A minibinder for a bacterial cellulose binding domain-containing protein

The target was a cellulose binding domain-containing protein from bacteria.

Target sequence: HMKIELKYKNGRTNVNTDTIYPMFTIVNKGNQKVKLSNIKIRYYYTKEGNASETFWCDYFTKGSSNVIGSFAKLNNDKNNANSYLEISFSDAAGEIGAGESVELSVGFAKNDWSQYNQKNDYSYSSSTTYFSWNKVTLYVSGKLVFGKEP

Starting binder sequence: MTRVTIEAILPARRDGEDYRFRYRFIVDGEPLAVRDETVPAENPPPFLLELYERNGGDSTSARIEVPEEVVR

The two are predicted to dock like this:
């Protein structure tokens, strides 16, 4: 049974912004190592317009080139989200050991430079310090382990 | 020998009298943090002008090899 905590802070709190910068700490509170390639994280937001989006990783404890982002639409029109970013990890990222924490800083933007309005995004918080935030979700091998989906 | 390239993250664009860039350096295959820069269009750094020329229209990406000394 896995026990993993996901902490979040906001890298850019501006409500109107051309870039969203979610930052995370993943804390393995369990007594067994967890493969990063089995972990997915979702950040839920509202996308306006039809432009494609680009994801990047600015920092990851286990190597920024091992971090993968993909974008998906939600069929749920409640709780202030129509989209999510899903963050995943390559096999080369390795593992989080028992009691280990890793840090992850990412960004995403629309390719036409248009703005987001973060005001009512499900995952939005204005905190600039890490806290345990249940409006971001973490999965291990497809099972929800932390957080509450919108 | 250190190899440095620039990767455009968003298409560069002209915003009034400025160029806007979202890009990163890749140093020996390792990406550095993404930079978000606005520079005057009148006399931009040459490596950014080249990035704009390759990526400023409808282009979705460009990679350009640059001298190591432009990474500071």
């Amino acid at each position: 049974h896995m026990k993993i905590e996901l902490k979040y802070k906001n890298g850019r709190t501006n409500v109107n912004t051309d870039t969203i910068y979610p930052m995370f700490t993943i804390v393995n509170k369990g007594n067994q190592k967890v493969k990063l390639s089995n972990i997915k994280i979702r950040y839920y937001y509202t996308k306006e317009g039809n432009a494609s989006e680009t994801f990047w990783c600015d920092y990851f404890t286990k190597g920024s080139s091992n971090v993968i982002g993909s974008f998906a639409k939600l069929n749920n029109d409640k709780n202030n989200a129509n989209s999510y970013l899903e963050i995943s990890f390559s096999d080369a990222a390795g593992e989080i050991g028992a009691g280990e924490s890793v840090e992850l800083s990412v960004g995403f933007a629309k390719n036409d430079w248009s703005q987001y309005n973060q005001k009512n995004d499900y995952s939005y918080s204005s905190s600039t310090t890490y806290f345990s935030w249940n409006k971001v979700t973490l999965y291990v091998s497809g099972k929800l382990v932390f957080g509450k989906e919108p | 020998m250190t190899r440095v390239t620039i990767e455009a993250i968003l298409p560069a664009r002209r915003d009034g009298e400025d160029y806007r860039f979202r890009y990163r350096f890749i140093v020996d295959g390792e990406p550095l943090a993404v930079r978000d820069e606005t520079v005057p269009a009148e006399n931009p750094p040459p490596f950014l002008l080249e990035l704009y020329e390759r990526n400023g229209g409808d282009s979705t990406s460009a990679r350009i090899e640059v001298p190591e000394e432009v990474v500071r």

All structures and outcomes described here came from computational prediction, and none was measured in an experiment.

We began with N55S, in the binder's first helix, where Asn55 had no steady contact with the target. The variant ranked about level with the starting design, which remained the working design. Serine made no steady contact either, so this exchange of polar residues probably went unnoticed at the interface.

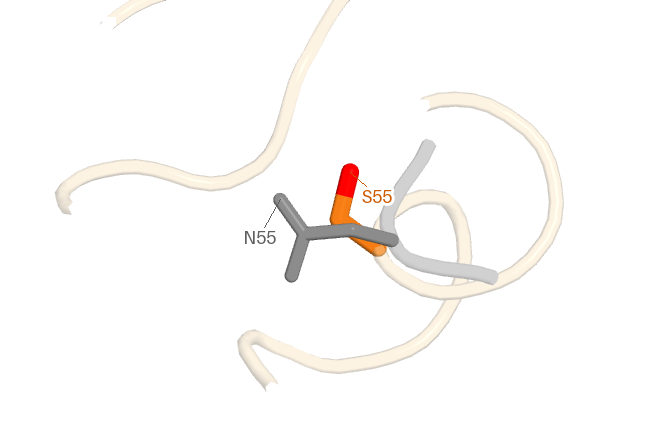
N55S, with no target residue near enough to draw; close-ups show old side chains in gray, new ones in orange and target residues in blue. Only one of the repeated predictions is pictured each time, with dashes for its possible hydrogen bonds; the text goes by what most predictions agree on, which may be fewer bonds.

The second step combined two loop changes, P11V and E30Y. Pro11 had rested against the target's Asn111 and made a backbone hydrogen bond to its Trp113, while Glu30 only grazed target Ser65. The pair ranked far lower and was dropped. The model could no longer place the binder with confidence. Proline's ring may have held the backbone in position for that bond, although the tyrosine could also have contributed.

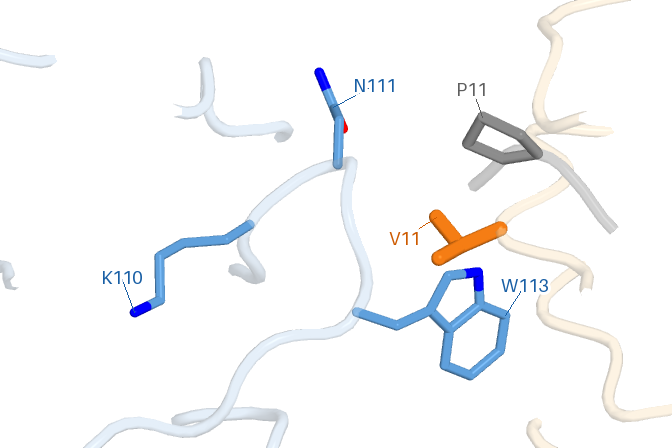
P11V laid onto the earlier pose, with target Lys110, Asn111 and Trp113.

Next came R22E, in the binder's third strand. Arg22 had formed a salt bridge with target Asp18, hydrogen-bonded to Thr19 and lain against Trp113. Predicted affinity decreased sharply, and the change was discarded. No reliable pose emerged. Glutamate probably offered less surface to pack with, and it brought negative charge to an already acidic patch.

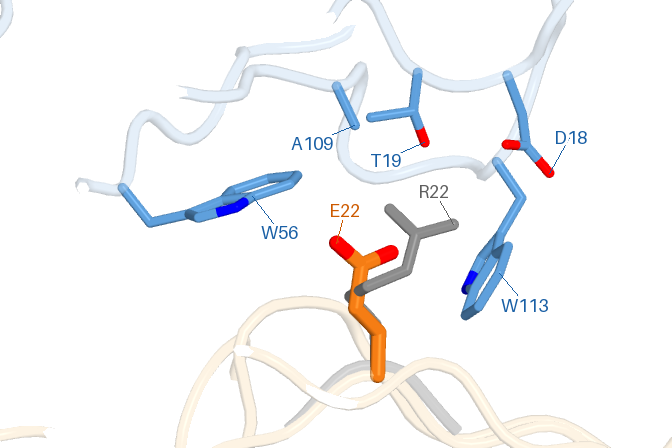
R22E laid onto the earlier pose, with target Asp18, Thr19, Trp56, Ala109 and Trp113.

Step four paired L10D with R13E. The binder's loop residue Leu10 had nestled against target Ala109, Asn111 and Trp113, and Arg13, in the second strand, had leaned on the same tryptophan. Computed binding went down steeply, so neither was kept. The binder's placement became uncertain. Short acidic side chains are likely poor substitutes for leucine and arginine beside an aromatic ring, but their separate effects were unknown.

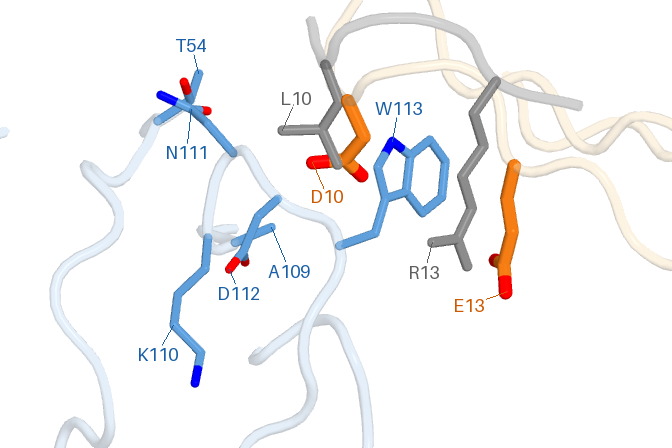
L10D and R13E laid onto the earlier pose, with target Thr54 and the stretch from Ala109 to Trp113.

Then came I9V and V34P. Both original loop residues had packed against the target's Trp56, and Val34 also made a backbone hydrogen bond to its Asp58. The modelled interface deteriorated badly, and the working design stood. There was no trustworthy pose to inspect. Valine is a carbon shorter than isoleucine, and proline restricts the backbone and lacks an amide hydrogen, so either might have disturbed the fit around Trp56.

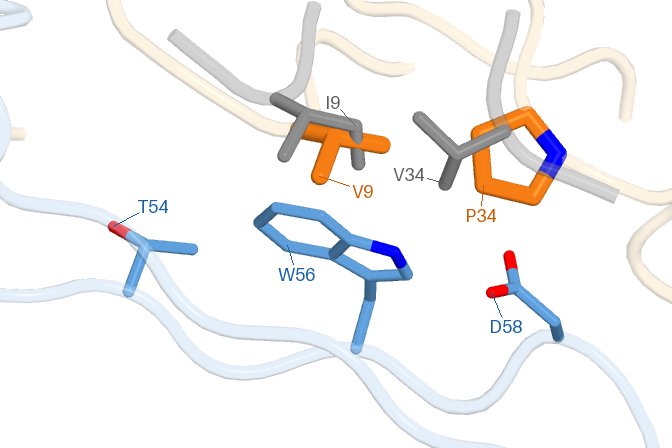
V34P and I9V, with target Thr54, Trp56 and Asp58.

The sixth step made F21P and V34L. Phe21, in the binder's third strand, had only brushed target Trp113, while Val34 had its contacts with Trp56 and Asp58. This variant ranked far below the working design and was set aside. Its position on the target was unresolved. Proline often disrupts a strand, and leucine may have been too bulky for position 34; the result could not distinguish between these explanations.

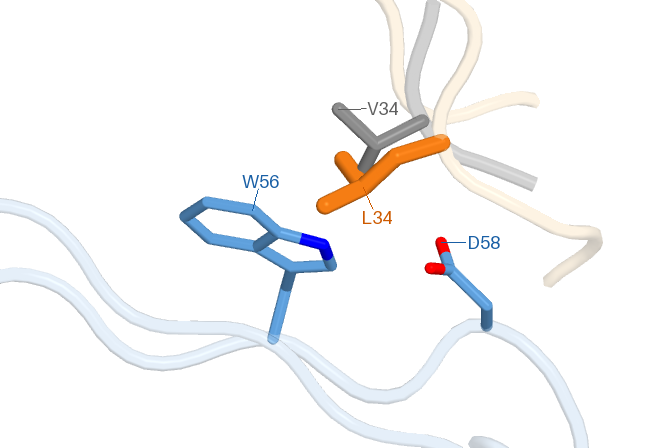
V34L laid onto the earlier pose, with target Trp56 and Asp58.

R24N and D36H followed, in the binder's third and fourth strands. Arg24 had lightly touched target Trp56 and Cys57, and Asp36 had sat near the similarly charged Asp18. Together, the changes were expected to reduce affinity greatly, and both were abandoned. No dependable pose was found. The old contacts did not explain this, since one was faint and the other looked unfavorable.

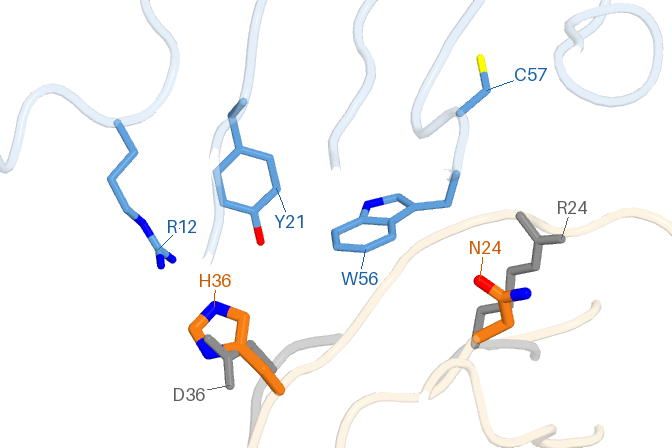
D36H and R24N, with target Arg12, Tyr21, Trp56 and Cys57.

Step eight was V34I alone, adding one carbon to the binder residue that met target Trp56 and Asp58. Computed binding fell a long way, and valine stayed. Isoleucine still lay against Trp56, but the backbone hydrogen bond to Asp58 was gone, as was the packing of neighboring Ala33 on that aspartate. The extra bulk probably pushed the binder's loop away from the target's strand.

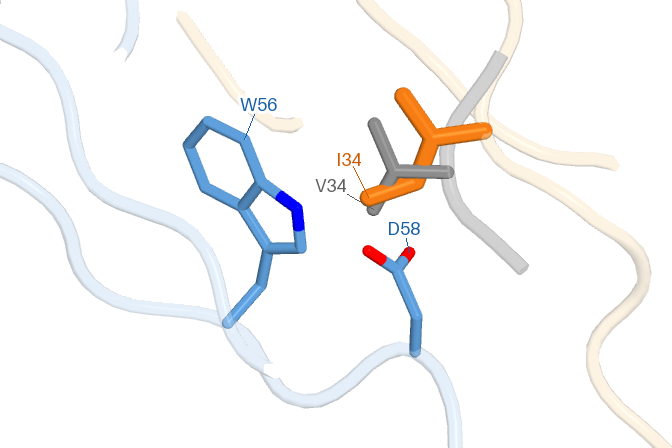
V34I, with target Trp56 and Asp58.

At the same position, V34T exchanged a hydroxyl for one methyl group of the valine that packed on target Trp56 and bonded through its backbone to Asp58. Predicted affinity increased, and this became the working design. Threonine preserved both interactions and added hydrogen bonds to Trp56 and Asp58, probably because it offered a polar group within nearly the same shape. Elsewhere, binder Leu10 gained contact with target Thr54, while Arg22 lost its contacts with Asp18, Thr19 and Trp113.

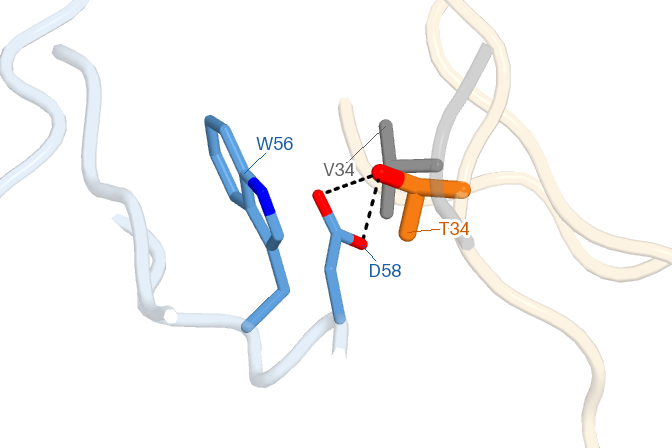
V34T, with target Trp56 and Asp58.

On that background we came to P11K, replacing the binder proline that touched target Asn111 and hydrogen-bonded through its backbone to Trp113. The variant ranked much lower and was rejected. The model lost confidence in where the binder sat. This time the change at position 11 stood alone, supporting the idea that the loop relied on proline's compact, rigid ring.

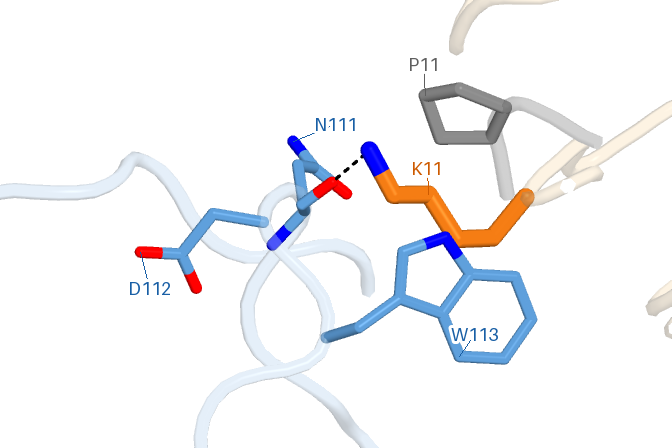
P11K, with target Asn111, Asp112 and Trp113.

Step eleven brought I64F, in the binder's fifth strand, and E68P, in a loop near its C terminus. Neither original residue had steady contact with the target. The modelled interface improved, and both changes joined Thr34 in the working design. The new residues made no steady contact either, leaving the gain unexplained by contacts. Fuller internal packing or a stiffer tail might have steadied the binder, but neither change could be credited individually.

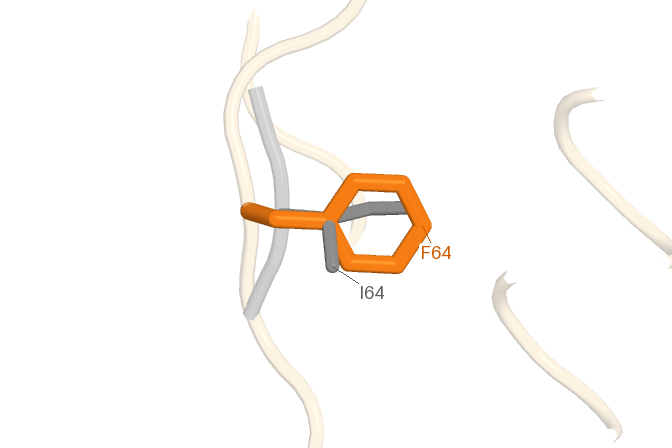
I64F, with no target residue near enough to draw.

R22E then returned in a different setting. The binder's Arg22 now packed against target Trp56 and lay near the positive charge of target Arg12. Predicted affinity again decreased steeply, and arginine was retained. The variant had no convincing pose. Although glutamate might have attracted Arg12, in both settings it replaced a long side chain resting on a tryptophan, suggesting that this packing mattered more than any one charge pairing.

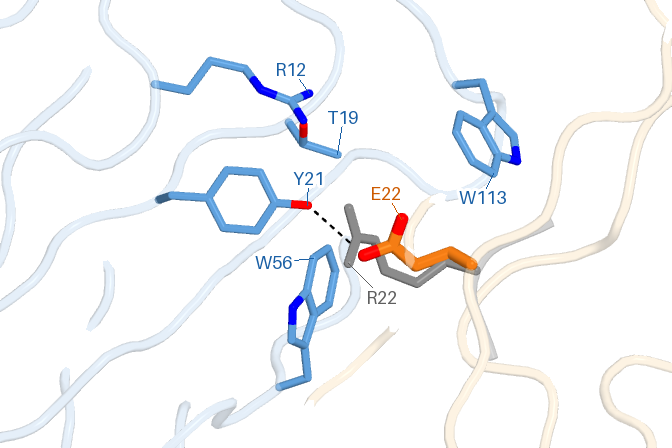
R22E, with target Arg12, Thr19, Tyr21, Trp56 and Trp113.

Step thirteen combined Y19L, in the binder's third strand, with G56A, in one of its loops. Neither Tyr19 nor Gly56 had held a steady contact with the target. Computed binding was essentially unchanged, and the pair was not adopted. Leucine and alanine likewise stayed clear of the target, which probably explained the tolerance.

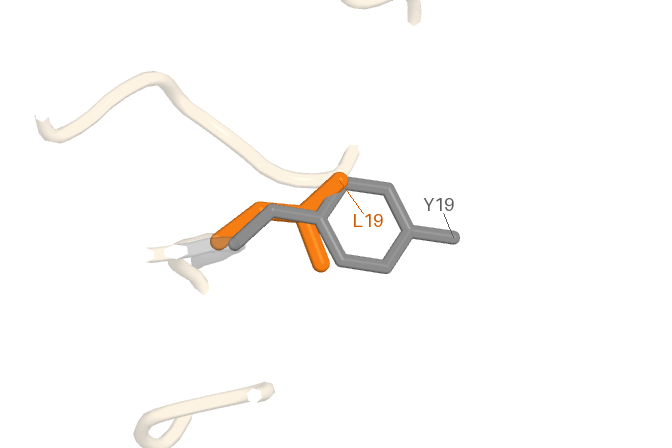
Y19L, with no target residue near enough to draw.

I9Q came next, at the binder loop position where isoleucine lay against target Trp56. It was expected to reduce affinity severely and was not carried forward. The binder could not be placed reliably. Glutamine's flexible, polar side chain was probably a poor replacement for a branched hydrocarbon that fitted the tryptophan ring closely.

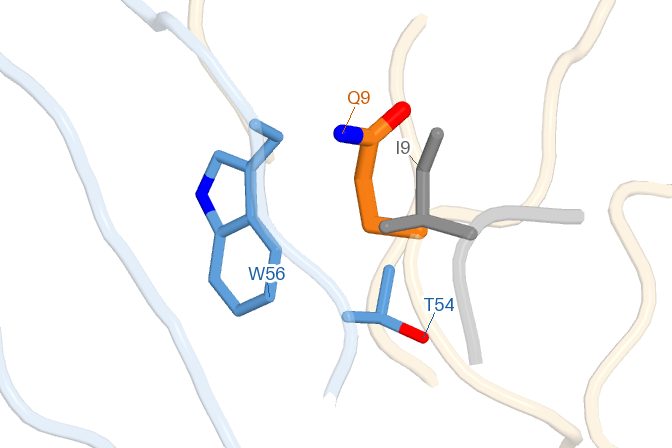
I9Q, with target Thr54 and Trp56.

Step fifteen put prolines into two binder loops, through A33P and S61P. Ala33 had rested on target Asp58, whereas Ser61 had no steady partner on the target. The ranking hardly moved, and the working design stayed as it was. Pro33 kept the contact with Asp58, and Pro61 made no lasting one. Both loops apparently accommodated the ring.

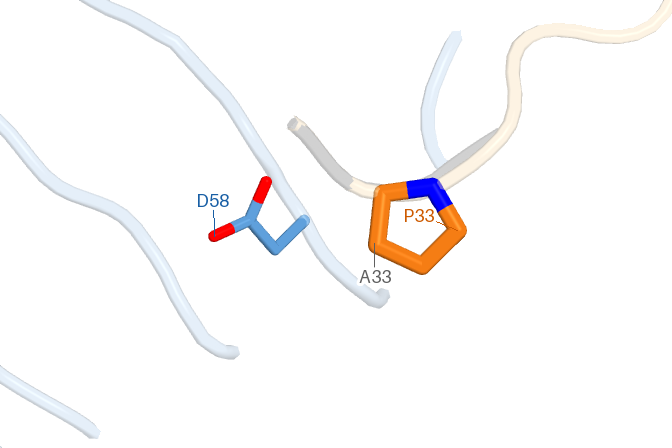
A33P, with target Asp58.

P11M and R13D then altered two binder residues that met target Trp113, the proline through a backbone hydrogen bond and the arginine through packing. The proline also touched Asn111. Computed binding dropped heavily, and the changes were discarded. The pose was left in doubt. A more flexible loop, a short acid beside the aromatic ring, or both could have been responsible.

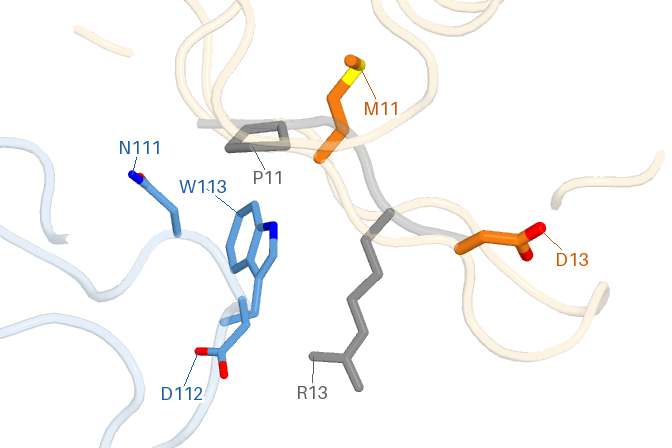
P11M and R13D laid onto the earlier pose, with target Asn111, Asp112 and Trp113.

Step seventeen joined F21W with T34S. The binder's Phe21 had just grazed target Trp113, while Thr34 packed on Trp56 and hydrogen-bonded to both Trp56 and Asp58. Predicted affinity decreased, so the earlier residues remained. Trp21 still only grazed Trp113, and Ser34 kept the hydrogen bonds but lost the packing. Binder Asp36 also lost a salt bridge it had by then formed with target Arg12, binder Arg20 came near that same positive residue, and Pro31 gained contact with target Ser65. Losing threonine's methyl group was a plausible cause, though the larger ring at position 21 could have shared the responsibility.

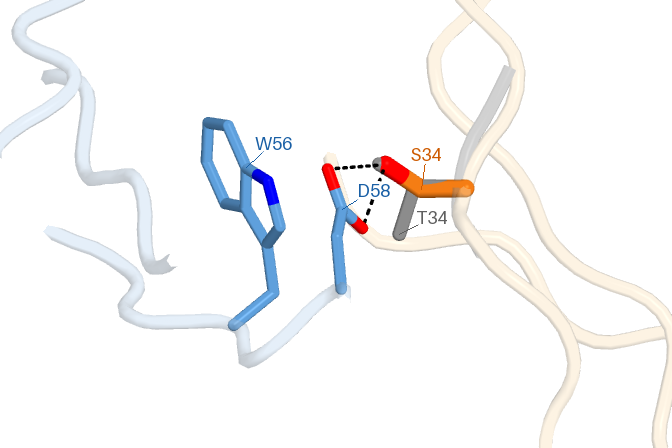
T34S, with target Trp56 and Asp58.

A33P was then tried by itself, replacing the binder alanine that lay against target Asp58. The variant ranked about the same as the working design and did not replace it. Proline again preserved the contact, suggesting that either small residue could serve here.

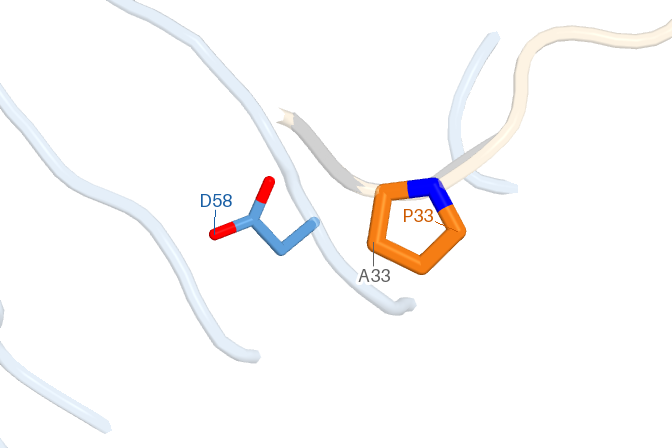
A33P, with target Asp58.

Step nineteen combined I9M and P11T within one binder loop. Ile9 had packed against target Trp56, and Pro11 had touched Asn111 and bonded through its backbone to Trp113. The modelled interface deteriorated greatly, and neither change was kept. No credible pose remained. Methionine is hydrophobic but lacks isoleucine's branching, and threonine lacks proline's ring, so either could have loosened a loop that reached both tryptophans.

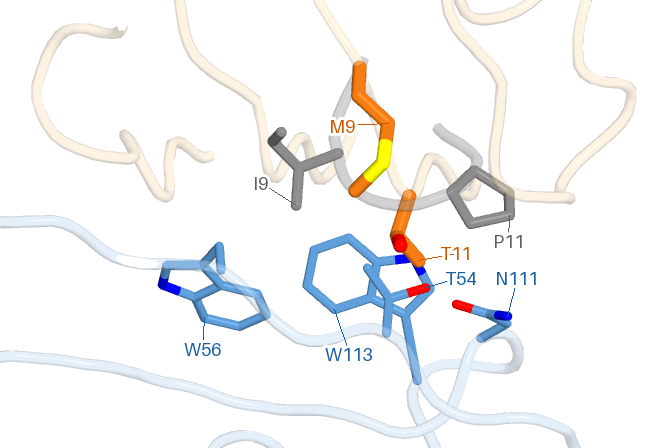
I9M and P11T laid onto the earlier pose, with target Thr54, Trp56, Asn111 and Trp113.

The best design overall was the one from step eleven, carrying V34T, I64F and E68P. It ranked far higher than the starting design, and its interface was predicted with confidence.

Final binder sequence: MTRVTIEAILPARRDGEDYRFRYRFIVDGEPLATRDETVPAENPPPFLLELYERNGGDSTSARFEVPPEVVR

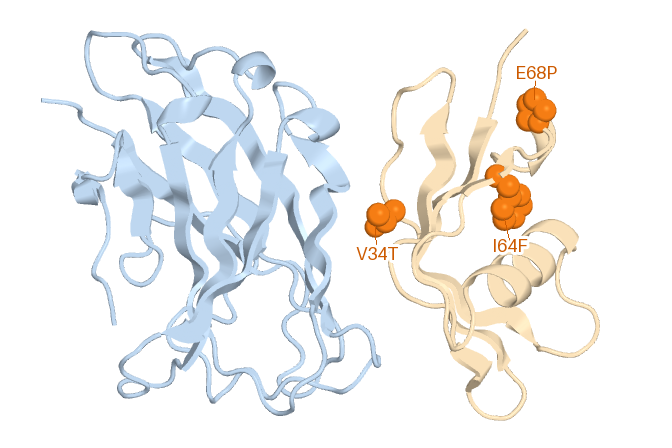
The whole final complex, with the target in pale blue, the binder in pale orange and the side chains that differ from the start as orange spheres.

Taken together, the predictions favored a binder that covered the target's two tryptophans. Trp56 was met by binder Ile9, Arg22 and Thr34, and Trp113 by Leu10, Arg13, Arg20 and the backbone of Pro11. That meant branched hydrophobic side chains at positions 9 and 10, proline at 11, and long arginine side chains alongside the rings. Position 34 did best with threonine, compact enough to preserve the backbone bond to target Asp58 while supplying both packing and further hydrogen bonds. Alanine or proline served at 33. Salt bridges from binder Arg20 to target Asp18 and from binder Asp36 to target Arg12 completed the interface. Away from it, Phe64 and Pro68 were favored as a pair.

The predictions argued against extra bulk at 34, glutamine at 9, glutamate at 22 and replacing Pro11. They also disfavored acids at 10 and 13 and the loss of Arg24 and Asp36, although those changes were only seen in pairs. Above all, they favored keeping the close fit around both tryptophans and adding hydrogen bonds where that fit could be preserved.